A phenylalanine on a loop of the target, a YCII-related domain-containing protein from Alphaproteobacteria, lay between a helix and a strand in a largely nonpolar patch edged with charged residues. A 70-residue minibinder was modeled against this patch. All structures were computed rather than measured, and every effect on binding described here is a prediction drawn from them.

Target sequence: MTRWAVVFEDTPGMLVHRRKFGGEHIAYLEKNSDKILVGGGLRPVPDAPFVGGLWIVEAETYDEVVQLVLEDPYFCPDHRRFKIFFWGKAIDKEVTI

Starting binder: EFIYKSDFFTIFLMEIDADGKHFLIVVRPKSKSLKSIIIAKIIFIFLKLIFKLLFKNYRIIVYYQKYKKR

Backbone model:
Amino acid sequence: MTRWAVVFEDTPGMLVHRRKFGGEHIAYLEKNSDKILVGGGLRPVPDAPFVGGLWIVEAETYDEVVQLVLEDPYFCPDHRRFKIFFWGKAIDKEVTI
Amino acid sequence: EFIYKSDFFTIFLMEIDADGKHFLIVVRPKSKSLKSIIIAKIIFIFLKLIFKLLFKNYRIIVYYQKYKKR
Repeated sequence: MTRWAVVFEDTPGMLVHRRKFGGEHIAYLEKNSDKILVGGGLRPVPDAPFVGGLWIVEAETYDEVVQLVLEDPYFCPDHRRFKIFFWGKAIDKEVTI
Repeated sequence: EFIYKSDFFTIFLMEIDADGKHFLIVVRPKSKSLKSIIIAKIIFIFLKLIFKLLFKNYRIIVYYQKYKKR
């Protein structure tokens, strides 16, 4: 099983989309928590608006990771871009986030 | 990246990796009208075929997005 990082970059127009679909997005993350192991928003400072997001994903294929992104209620080609990376946990220590 | 807007559909082309070999194309109707939906679906099928035939050294995913009111 392969691990991936997905980095999202948003334009300011994404904030409207986030407000509209926030509940559906959280439900989507919960439904897929067996694959989207960690998901969260990115802010440049603690009180700033969101500018993106980060997922750590466990999935067998690149195409599966793309499908997870496409099916997310937050998917918005008008205001959101994403990049997919292979991701390796550097140490074996267990973490709970 | 590239965005094309017509009266009936919008196409987004975006790079989804750091090495320039994985791309996503999104085709979306501009409205709920039957004409916009049919034309967008024809464009989607056409692009899926064209990129499968012409760009074998690249991974290109063509995705049809349903109209969503904004």

That phenylalanine, target F75, met L24, V26 and Y63 of the binder's strands. Binder L24 also touched target L70 and F82, while binder I16 lay against target Y62 and F82 and made a backbone hydrogen bond with I84. Salt bridges joined binder E1 to target R81, and binder R28 and R70 to target D78. Each mutant was made from, and compared with, the parent, meaning the best design up to that point.

The first mutant, E1->W, M14->E and Y63->V, was predicted to come out far behind the parent. Tryptophan could not keep the salt bridge to target R81, the glutamate on the second strand lost target P77, and valine fell short of target F75. Binder L24 and V26 lost F75 too, so the nonpolar center had probably loosened.

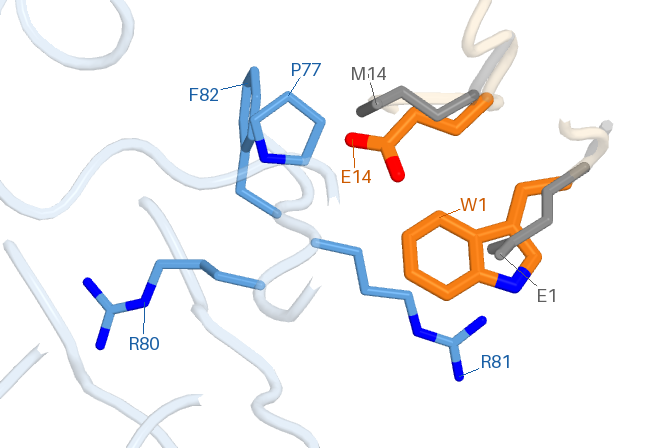
M14->E and E1->W near target P77, R81 and F82, with old side chains in gray, new ones in orange and target residues in blue. Only one of the repeated predictions is pictured each time, with dashes for its possible hydrogen bonds; the description keeps to bonds found in a majority of the models.

The L24->F and R70->Q changes seemed to hurt predicted binding severely. The ring kept the leucine's partners and added target V66, but binder V26 shifted from target F75 to P77, suggesting crowding. At the binder's C-terminus, glutamine gave up the salt bridge to target D78.

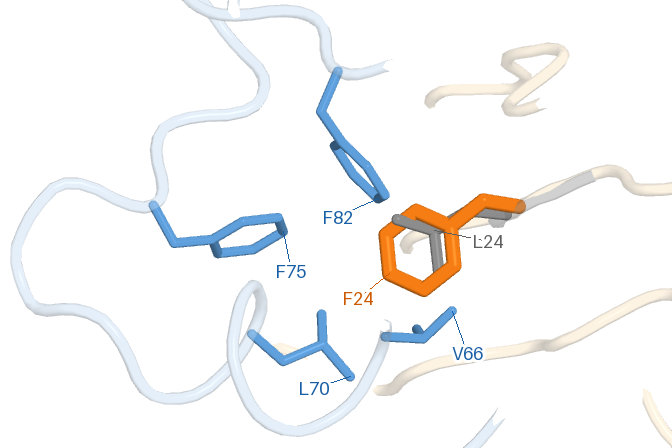
L24->F among target V66, L70, F75 and F82.

With I16->F, R59->K and Q65->V on the binder, predicted binding was sharply down. No reliable complex emerged, so the new contacts could not be read. In the parent, R59 had only grazed target D63 and Q65 had rested on target P77, while I16 sat between target Y62 and F82, where a rigid ring may have fitted poorly.

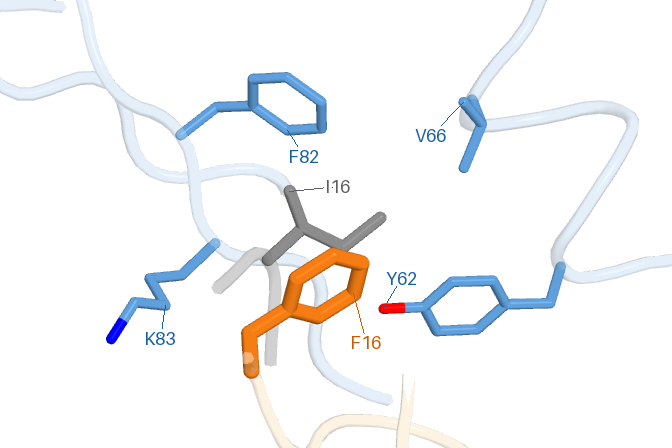
I16->F laid onto the parent's pose, beside target Y62, V66 and F82.

Modeling suggested that, upon M14->Q, H22->W and L24->M, the binder lost much of its affinity. Glutamine gained a hydrogen bond to the backbone of target F82 but left P77, and methionine no longer reached target L70. Tryptophan stayed on target Y62, as the histidine had. The new polar bond apparently did not repay the lost nonpolar packing.

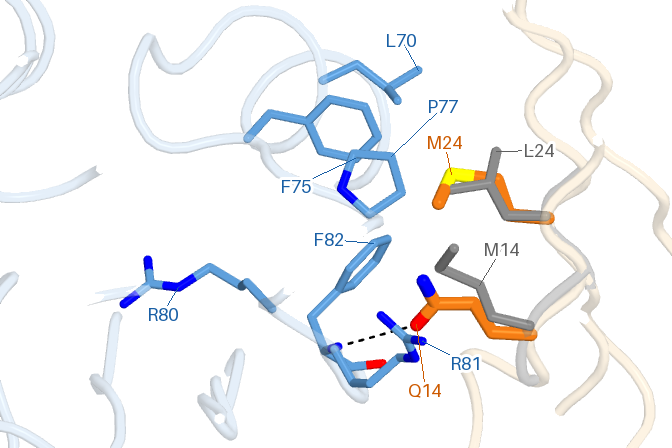
L24->M and M14->Q near target L70, F75, P77, R81 and F82.

The combination of E15->G, I16->Y and A18->I was likely detrimental to binding. Tyrosine extended its packing to target V66 and I84 but lost the backbone hydrogen bond to Y62, while I18 stayed on target F85. Position 15 remained marginal to the interface, although glycine there may have destabilized the binder's strand.

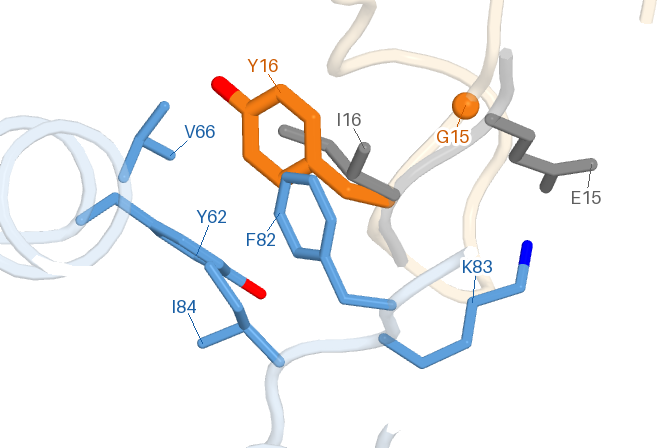
I16->Y and E15->G beside target Y62, V66, F82, K83 and I84.

Scoring of the modeled E1->Q, I16->M and D17->W mutant placed it far below the parent. Tryptophan spread over target Y62, I84, F85 and F86, which the aspartate had touched lightly or not at all. However, the salt bridge to target R81 became a hydrogen bond, and methionine lost the backbone bond to Y62. Broader contact was evidently not enough.

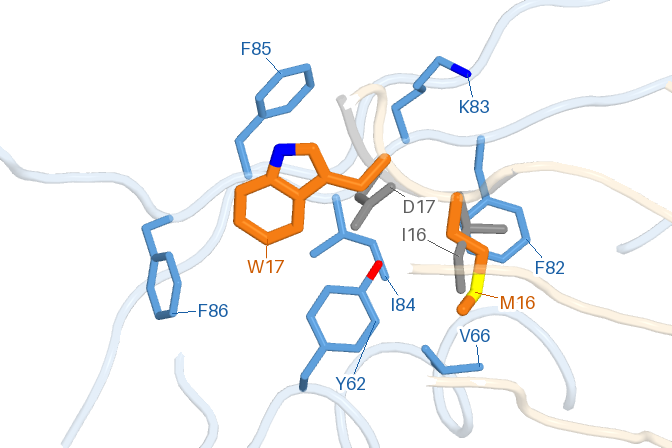
I16->M and D17->W near target Y62, F82, I84, F85 and F86.

The L24->Q and V26->M mutant was expected to finish far behind the parent. It could not be placed on the target with confidence. Both original side chains had covered target F75, and burying a polar amide among target L70, F75 and F82 would plausibly be costly.

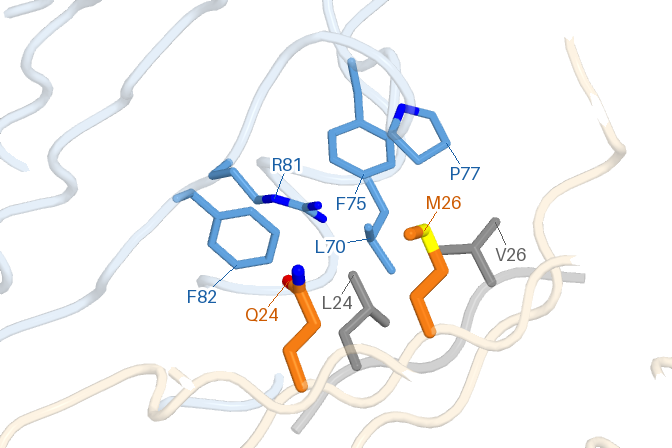
L24->Q and V26->M near target L70, F75, P77 and F82.

The E1->D and R70->Q changes seemed to do little to predicted binding. Aspartate preserved the salt bridge to target R81, and residue 70 traded its bridge to target D78 for a backbone hydrogen bond to K20. This tolerance pointed to L24->F as the likelier liability in the second mutant.

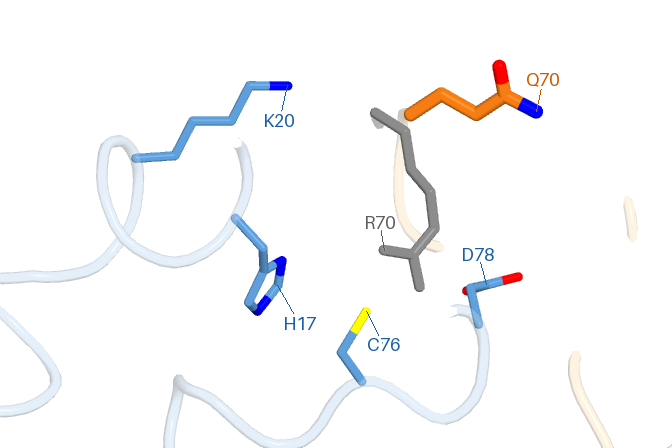
R70->Q near target H17, K20, C76 and D78.

With R59->T, I61->Y and Q65->F on the fourth strand, predicted binding was up. Isoleucine had packed only on target V66, whereas tyrosine also covered Y62 and D63 and hydrogen-bonded to the latter. Phenylalanine widened the contact at target P77 to include F75 and C76, and threonine made no lasting contact. Binder Y63 also gained a hydrogen bond to the backbone of target L70. The rings probably filled out the edges of the patch, though their shares could not be separated. This mutant became the parent.

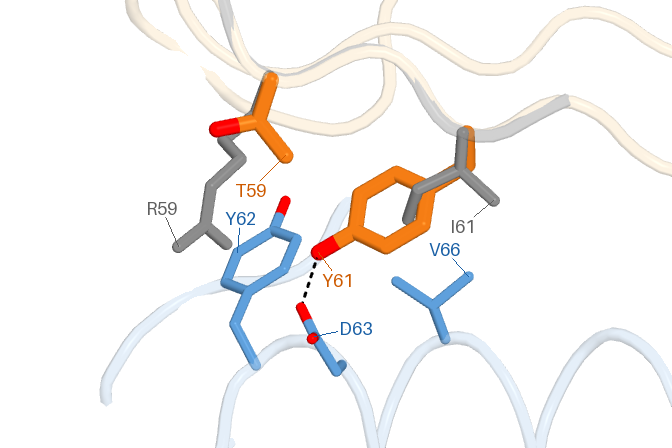
I61->Y and R59->T beside target Y62, D63 and V66.

Upon I3->V and E15->I, the modeled binder lost much of its affinity. No dependable binding mode was found. In the parent, I3 had only brushed target R81, and E15 had bonded to target K83 through its backbone, which isoleucine could also do. These contacts did not explain the loss.

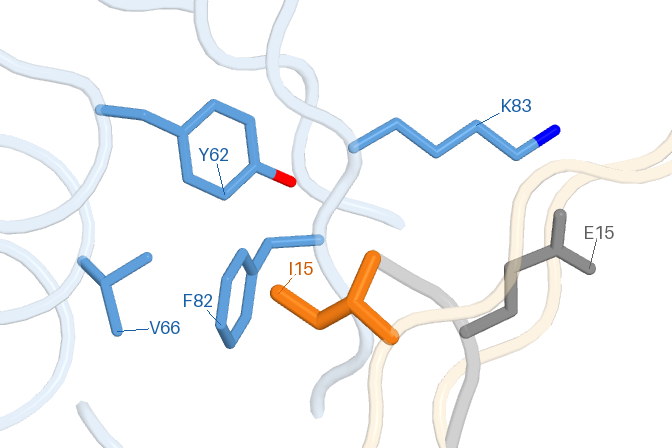
E15->I near target Y62, V66, F82 and K83.

Together, H22->Y, V26->T and R28->K were likely very detrimental to binding. The position of the binder became uncertain. On its third strand, threonine brought a hydroxyl to where valine had met target F75 and P77, and lysine replaced the arginine paired with target D78. Either might have mattered, and the effect of tyrosine beside target Y62 could not be isolated.

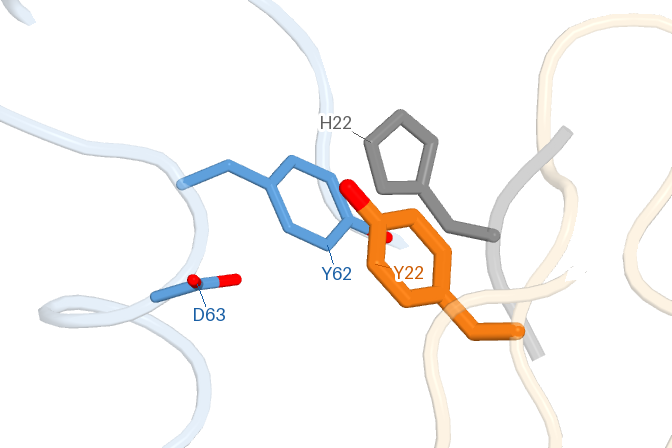
H22->Y beside target Y62 and D63.

The modeled I16->L and R70->L mutant scored about level with the parent. Leucine 16 retained the packing on target Y62 and F82 and the backbone bond with I84, while residue 70 left target K20 and F21. Leucine also lost the backbone bond to Y62, so that loss alone was unlikely to explain the earlier results at position 16.

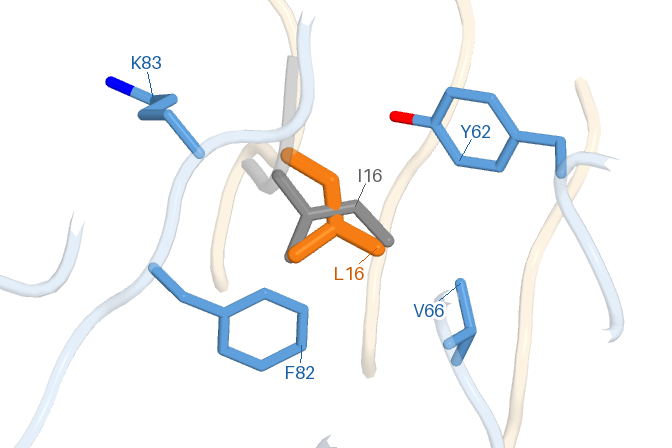
I16->L beside target Y62, V66, F82 and K83.

The M14->W and Y61->V mutant was predicted to fall far behind the parent. Tryptophan reached beyond target R81 to F75, P77 and F82, but valine kept only target V66, surrendering Y62 and the hydrogen bond to D63. The added bulk either failed to compensate or was itself unwelcome.

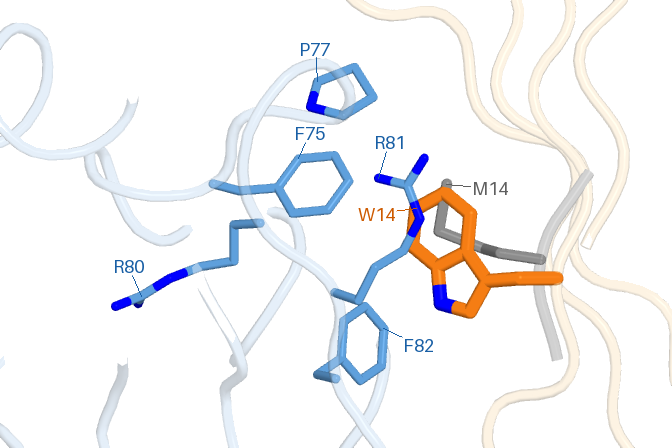
M14->W near target F75, P77, R81 and F82.

The L24->D and Y61->I changes seemed to hurt predicted binding badly. No credible complex formed. Isoleucine 61 had been compatible with binding in the starting model, so suspicion fell mainly on the carboxylate introduced among target L70, F75 and F82.

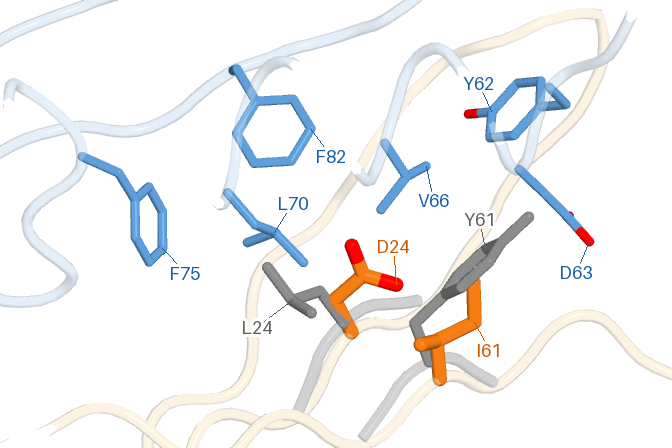
Y61->I and L24->D laid onto the parent's pose, near target Y62, D63, L70, F75 and F82.

With I3->A and Y61->H on the binder, predicted binding was down. Alanine lost only a glancing contact with target R81, but histidine kept just V66 of the tyrosine's target partners. A smaller ring apparently could not span the helix to Y62 and D63.

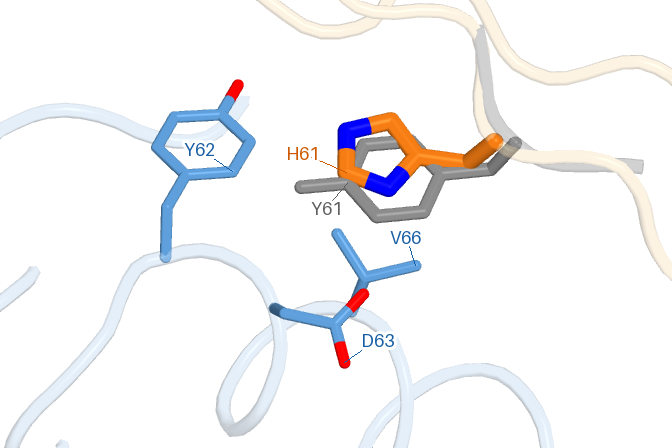
Y61->H beside target Y62, D63 and V66.

Modeling suggested that, upon H22->Y and K68->I, the binder gained affinity. Tyrosine remained on target Y62. Isoleucine, in the binder's tail, kept target F21 but shed the lysine's contact with H17 and its hydrogen bonds to the backbone of P73 and F75. The contacts offered no clear reason for the gain, though more hydrophobic partners may have suited Y62 and F21. The result also shifted suspicion for the earlier loss with H22->Y toward V26->T or R28->K. This mutant became the parent.

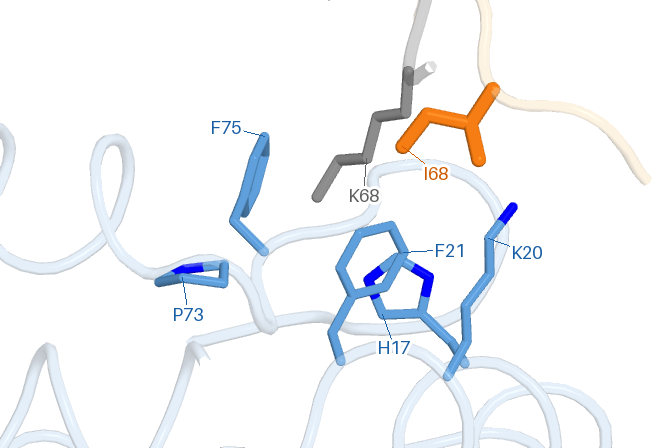
K68->I near target H17, K20, F21, P73 and F75.

The pair E15->T and I16->K was likely highly detrimental to binding. The model settled on no convincing arrangement. E15 had hardly touched the target in this parent, whereas lysine probably carried a charge into the space I16 had filled between target Y62 and F82.

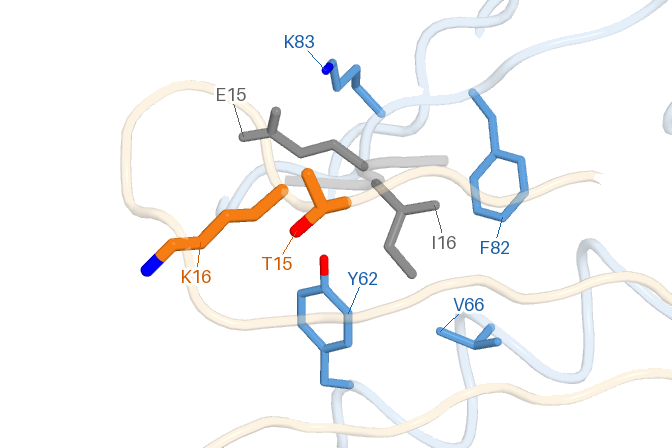
I16->K and E15->T laid onto the parent's pose, near target Y62, V66, F82 and K83.

The best design overall thus carried H22->Y, R59->T, I61->Y, Q65->F and K68->I. It had a confidently modeled interface and was predicted to bind better than the starting binder.

Final binder: EFIYKSDFFTIFLMEIDADGKYFLIVVRPKSKSLKSIIIAKIIFIFLKLIFKLLFKNYTIYVYYFKYIKR

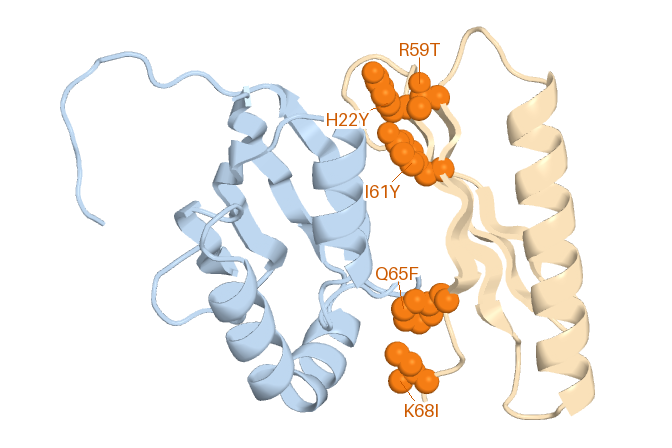
The final complex, with the target in pale blue, the binder in pale orange and side chains that differ from the start as orange spheres.

The predictions favored a compact aliphatic center: binder L24 against target L70, F75 and F82, V26 against F75 and P77, and isoleucine or leucine at 16 between Y62 and F82. Around it they favored aromatic residues, with binder Y61 reaching target Y62, D63 and V66, Y63 on L70 and F75, F65 along F75 to P77, and Y22 on Y62. The best model also placed binder I68 on target F21 and kept M14 and an acidic residue 1 at target R81, with R28 paired to D78, while position 70 appeared permissive. Because substitutions came in groups, these preferences remain inferences. The predictions argued against polar, charged or bulkier residues at 16 and 24, smaller side chains at 61, and replacement of M14 or E15.